# Shaping a minibinder against a cupin barrel

An aspartate sits in a loop of the Cupin 2 conserved barrel domain protein, offering a negative charge between a glycine and an arginine. What should a binder set against such a surface? Every complex discussed here is a model, and every outcome is predicted from it rather than measured.

Target sequence: MEERYYDMKSLPSKEVAPGVKGKFAHSKEMTIAWWEIEKDALLKMHSHDHEQVVNVIEGTLQVIVGDRTWILTPGSVLVIPSGVPHEAKGVTSCRVIDAFYPVREDYKE

Starting minibinder, 90 residues: EKARVKAIMREYGLEDEKQLFYMLRAFLRTVARPGASSEEAARLARAGFRWAKSLGASEERLEILERALRELARESGLEEAVRKAKEEFR

That aspartate is the target's D67. The binder's helix 3 lies against it, while helix 2 meets the target's H46–D49 loop, G83 and P85. Each mutant is made from and compared with the template, meaning the best binder design so far.

## Q19→E + A26→N

Problem: What happens when helix 2 gains an acid and an amide through Q19→E + A26→N?

Solution: The predicted effect is negative. In the template, Q19 hydrogen-bonds to the backbone of target S47, and A26 rests against target G83. Asparagine may crowd that close approach, but the mutant cannot be placed reliably, and either change could be responsible.

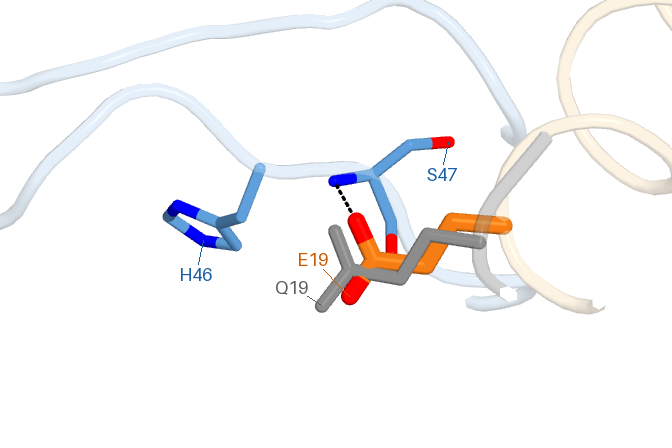
Q19→E beside target H46 and S47, with the old side chain gray, the new one orange and target residues blue. Only one of the repeated predictions is pictured each time, with dashes for its possible hydrogen bonds; the description keeps to bonds found in a majority of the models.

## A47→M + R50→L

Problem: How does a more hydrophobic helix 3, with A47→M + R50→L, fare?

Solution: This mutant is a poorer predicted binder, with an uncertain position. Template A47 touches target G66, whose backbone accepts a hydrogen bond from binder R50. Leucine's side chain cannot donate that bond, and methionine may need more room than alanine leaves.

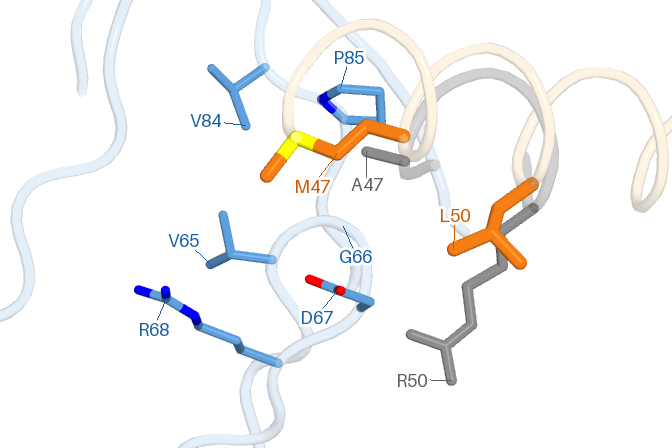
A47→M + R50→L near target G66, D67, V84 and P85.

## R43→E + R50→S

Problem: What follows when R43→E + R50→S replaces two arginines on helix 3?

Solution: The predicted effect is strongly negative. Template R43 forms a salt bridge with target D67 and a hydrogen bond to the target's V65 backbone. No dependable arrangement emerges, but glutamate plausibly repels that aspartate, while serine probably falls short of R50's partners.

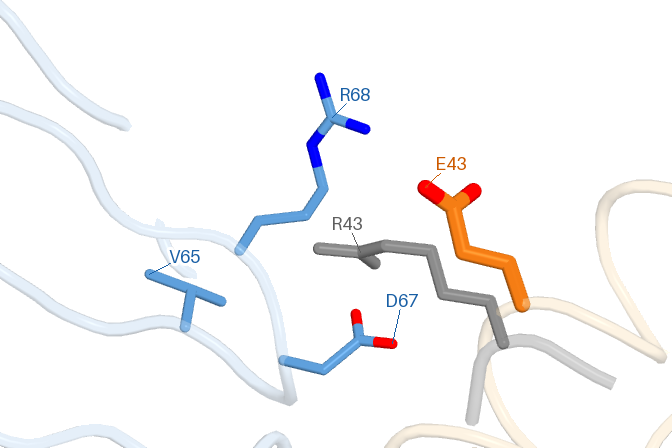
R43→E with target V65, D67 and R68.

## K6→E + A26→N

Problem: Suppose A26→N is paired with K6→E, a charge reversal on helix 1. What then?

Solution: We get a poorer predicted binder, with no trustworthy placement. Binder K6 has no lasting target contact, so suspicion falls on losing the small alanine beside target G83, although A26→N is never tested alone.

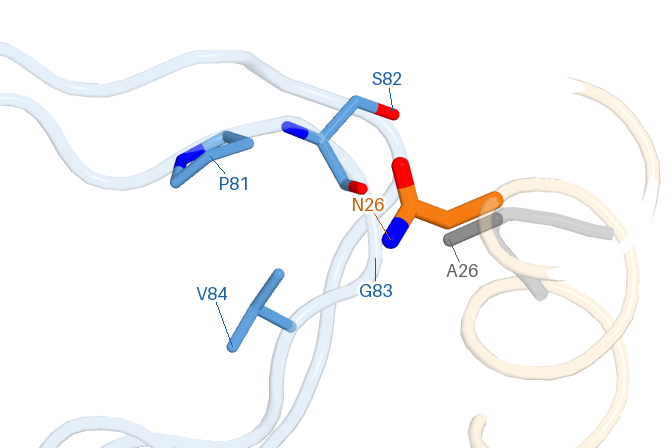
A26→N near target P81, S82, G83 and V84.

## R43→E + R50→M

Problem: What does R43→E + R50→M do, with a long, uncharged side chain at binder position 50?

Solution: Its predicted effect is negative, though less so than with serine. Methionine might preserve some of R50's packing against target D67, but the model is too uncertain to tell. Glutamate again cannot replace R43's salt bridge.

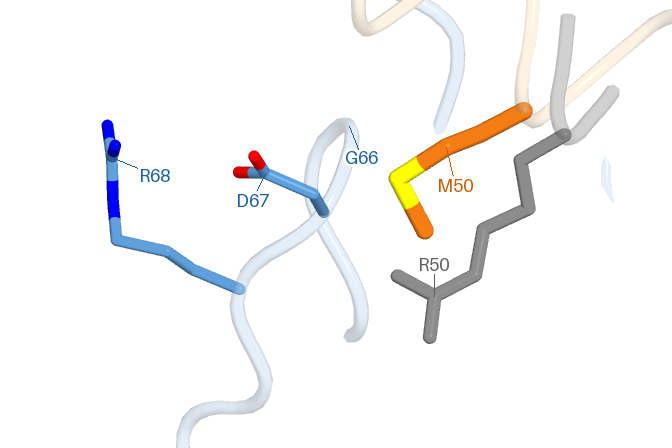
R50→M beside target G66, D67 and R68.

## R29→L + R43→D

Problem: How does the binder respond to R29→L + R43→D, on helices 2 and 3?

Solution: It becomes a far poorer predicted binder, without a settled position. Template R29 only grazes target D49 and S82, so the likelier cause is exchanging R43's attraction to target D67 for repulsion.

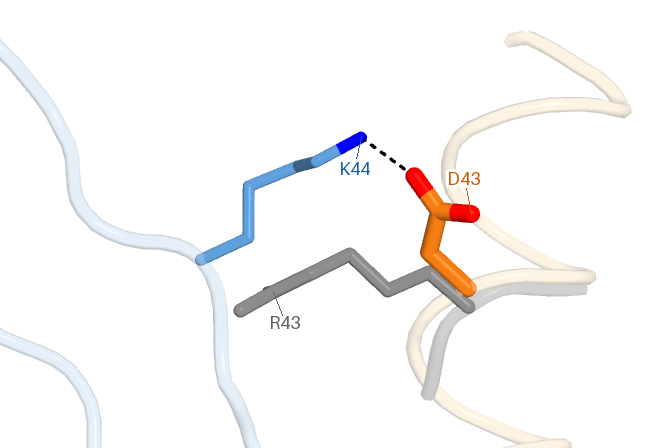
R43→D with target K44, the template overlaid on the mutant's pose.

## Q19→L + Y22→L

Problem: What comes of putting leucines on helix 2 with Q19→L + Y22→L?

Solution: The predicted effect is sharply negative. Template Q19 lies against target H46 and S47, and Y22 against target H48 and D49. This polar loop probably suits leucine poorly, and Q19's side-chain hydrogen bond becomes impossible. The mutant's own contacts remain unresolved.

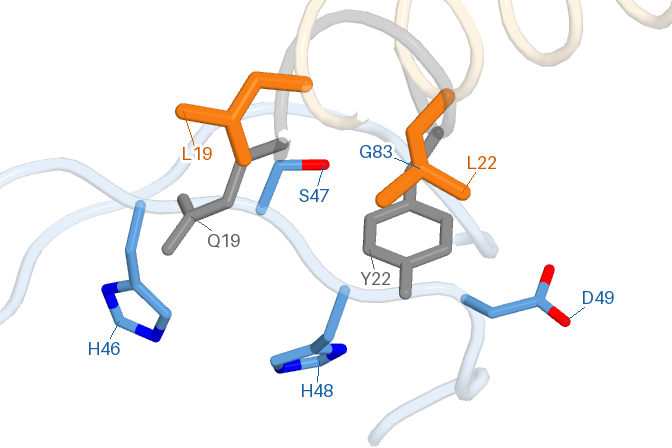
Q19→L + Y22→L along target H46, S47, H48 and D49.

## Q19→E + R43→H

Problem: Where does Q19→E + R43→H leave us?

Solution: The predicted effect is about neutral, and the template stays. Binder E19 retains glutamine's contacts, which further implicates A26→N in the first mutant. Binder H43 hydrogen-bonds to target D67 and R68, perhaps offsetting the lost salt bridge while easing the repulsion between arginines.

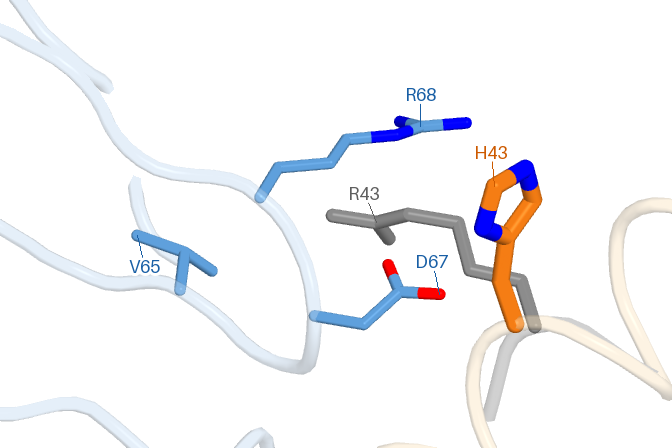
R43→H beside target V65, D67 and R68.

## A47→G + W51→M

Problem: What if A47→G + W51→M shrinks two side chains on helix 3?

Solution: The result is a far better predicted binder and becomes the template. Binder M51 keeps tryptophan's contacts with target M45, H46, S47 and P85, while G47 only brushes the surface. Binder R50 gives up its hydrogen bond to target G66, but gains packing against target M45 and a salt bridge with target E87. Reduced bulk may permit this rearrangement, though neither change can claim it alone.

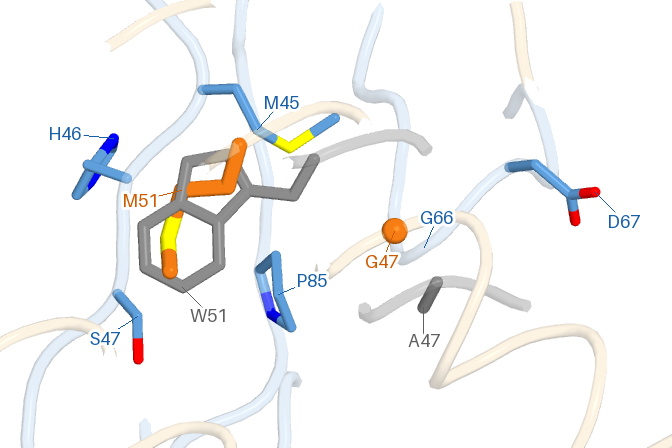
A47→G + W51→M among target M45, H46, S47, G66 and P85.

## Y22→A + L44→Y

Problem: Y22→A + L44→Y removes a tyrosine from helix 2 and adds one to helix 3. With what result?

Solution: The mutant is a much poorer predicted binder. Binder A22 still meets target H48 and D49, Y44 still meets target V84, and R29 gains a hydrogen bond to the target's S82 backbone. These contacts do not explain the drop; lost aromatic surface or new crowding might.

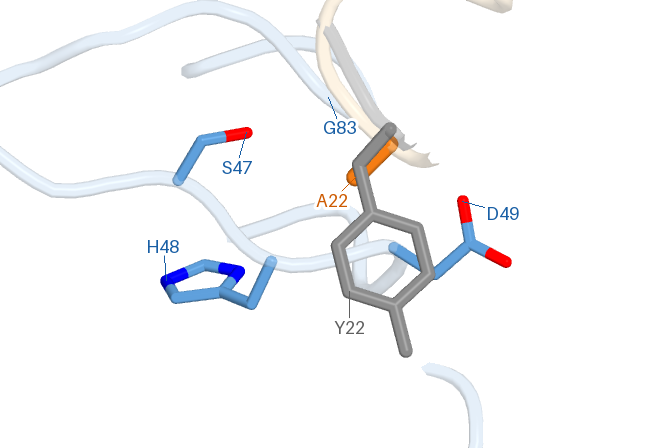
Y22→A with target S47, H48, D49 and G83.

## R43→S + L44→I

Problem: How do the neighboring changes R43→S + L44→I play out?

Solution: The predicted effect is positive, and both enter the template. By this stage, binder R43 sits near the like-charged target R68 without its original salt bridge. Serine removes that repulsion and hydrogen-bonds to the side chain and backbone of target D67. This plausibly outweighs the packing lost between binder position 44 and target V84, and between binder M51 and target P85, though the changes are not separated.

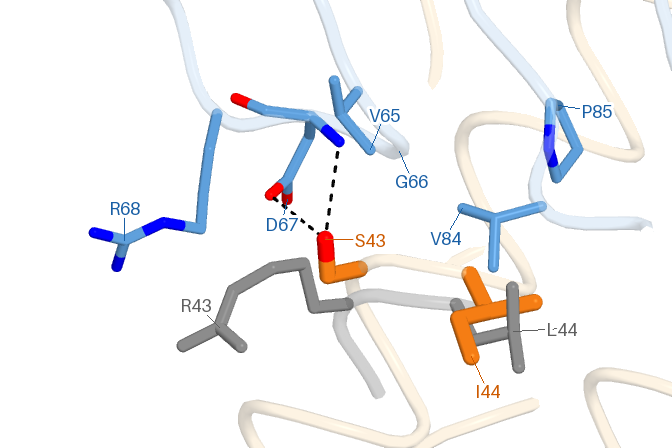
R43→S + L44→I near target D67, R68, V84 and P85.

## G47→R + M51→L

Problem: What should we expect from G47→R + M51→L?

Solution: Expect a far poorer predicted binder, with no credible placement. Template G47 lies close to target M45, G66 and P85, where arginine probably cannot fit. Branched leucine may also follow the target's M45–S47 stretch less well than flexible methionine.

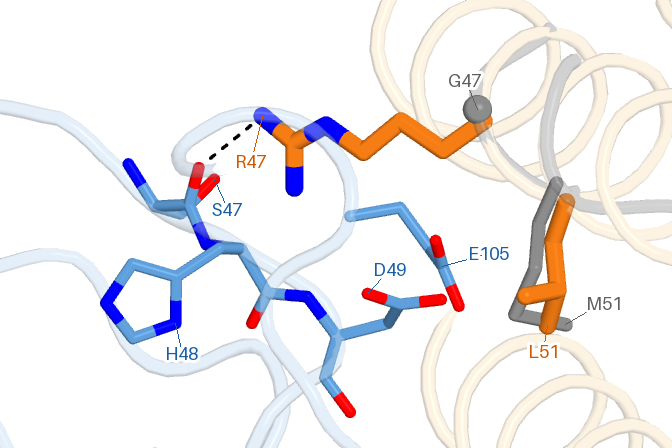
G47→R + M51→L with target S47, H48, D49 and E105, the template overlaid on the mutant's pose.

## R25→D + R50→A

Problem: Which way does R25→D + R50→A move the prediction?

Solution: The predicted effect is strongly negative. Template R25, on helix 2, pairs with target D49, and R50 with target E87. Neither replacement can form those salt bridges, which may be why the mutant finds no definite position.

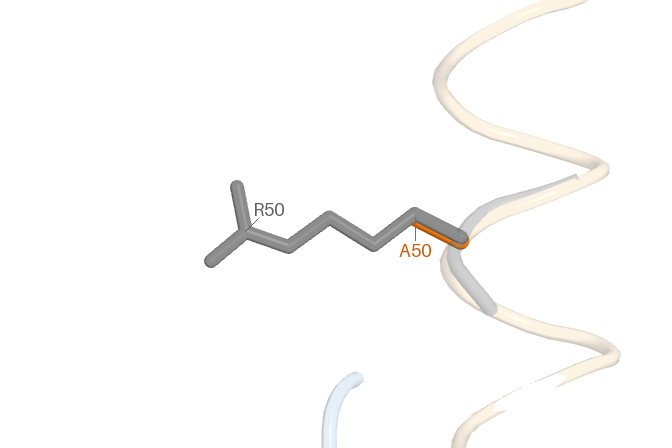
R50→A, with the template overlaid on the mutant's pose.

## Y22→L + A26→S

Problem: Back on helix 2, what does Y22→L + A26→S bring?

Solution: It yields a much poorer predicted binder. Binder L22 keeps tyrosine's partners, while S26 touches target G83 but loses target V84. That small difference hardly explains the drop, although every mutant replacing Y22 fares badly, suggesting that its ring matters.

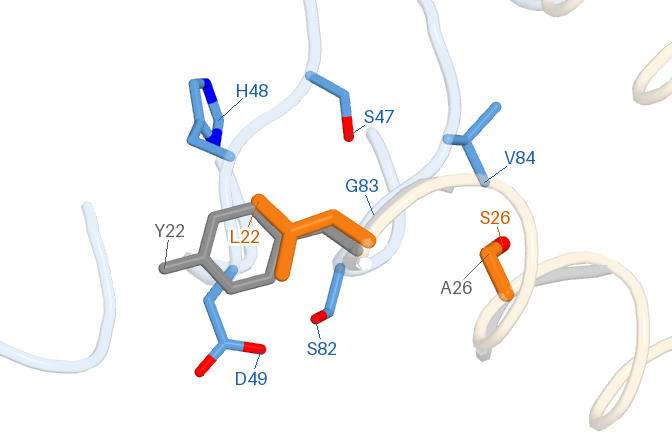
Y22→L + A26→S near target H48, D49, G83 and V84.

## S43→F + R50→G

Problem: What happens when S43→F + R50→G redistributes bulk along helix 3?

Solution: A large negative effect is predicted, and the geometry becomes doubtful. Phenylalanine lacks the hydroxyl that serine offers target D67, and glycine has no side chain to reach target M45 or E87. Both losses probably contribute.

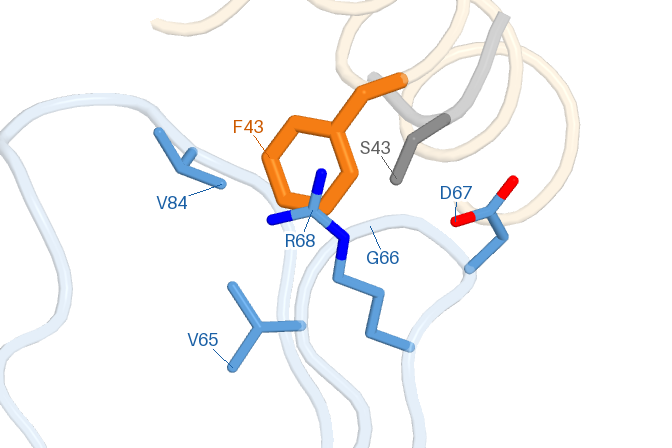
S43→F beside target V65, G66, D67 and R68.

## A42→V + A85→I

Problem: What of enlarging alanines on helices 3 and 5 with A42→V + A85→I?

Solution: This is a better predicted binder, and it becomes the template. Binder V42 skims target D67 as alanine does, and I85 has no persistent target contact. Binder I44, however, now nestles against target V84, so the benefit may come indirectly from packing within the binder.

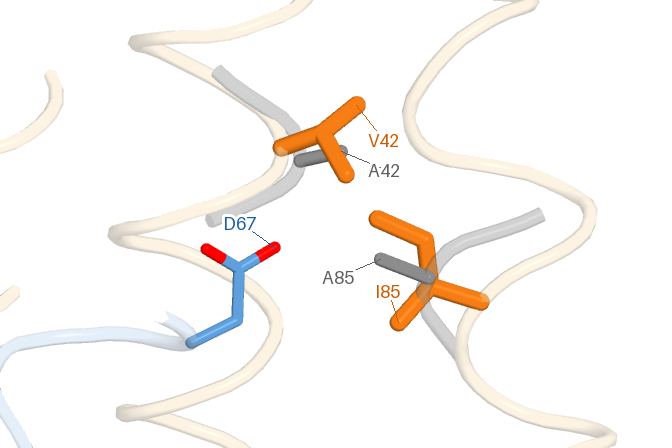
A42→V + A85→I, shown with target D67.

## V42→H + S54→W

Problem: How does helix 3 take to the rings introduced by V42→H + S54→W?

Solution: The predicted effect is negative. Binder H42 remains at the fringe of target D67, while W54 presses against target L42, K44 and M45, where serine makes only glancing contact. The contacts leave the decline unexplained.

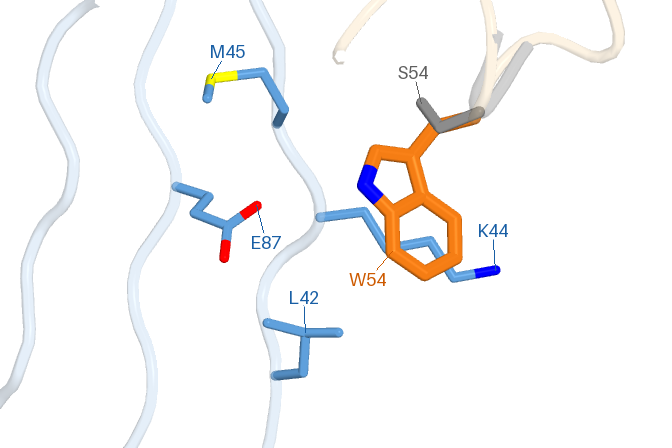
S54→W near target L42, K44, M45 and E87.

## What this target wants

The best design carries A42→V + R43→S + L44→I + A47→G + W51→M + A85→I and is a far better predicted binder than the start, with a confidently modeled interface.

Final sequence: EKARVKAIMREYGLEDEKQLFYMLRAFLRTVARPGASSEEAVSIARGGFRMAKSLGASEERLEILERALRELARESGLEEAVRKIKEEFR

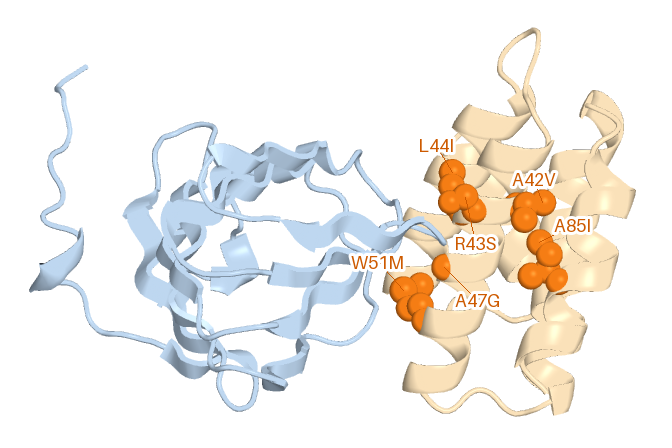
The final complex, with the target pale blue, the binder pale orange and side chains that differ from the start as orange spheres.

On binder helix 2, the predictions favor a hydrogen-bonding side chain at 19 for target S47, tyrosine at 22 along the target's S47–D49 stretch, and arginine at 25 for target D49. Binder M23 covers target P85, and small A26 fits against target G83 and V84.

On helix 3, they favor serine at 43 and arginine at 46 around target D67, isoleucine at 44 against target V84, and minimal bulk at 47. Arginine at 50 reaches target E87, and flexible methionine at 51 follows the target's M45–S47 stretch.

Because changes come in pairs, individual preferences remain inferences. With that caution, the predictions disfavor acids at binder positions 25 and 43, larger side chains at 26 and 47, and giving up Y22 or R50.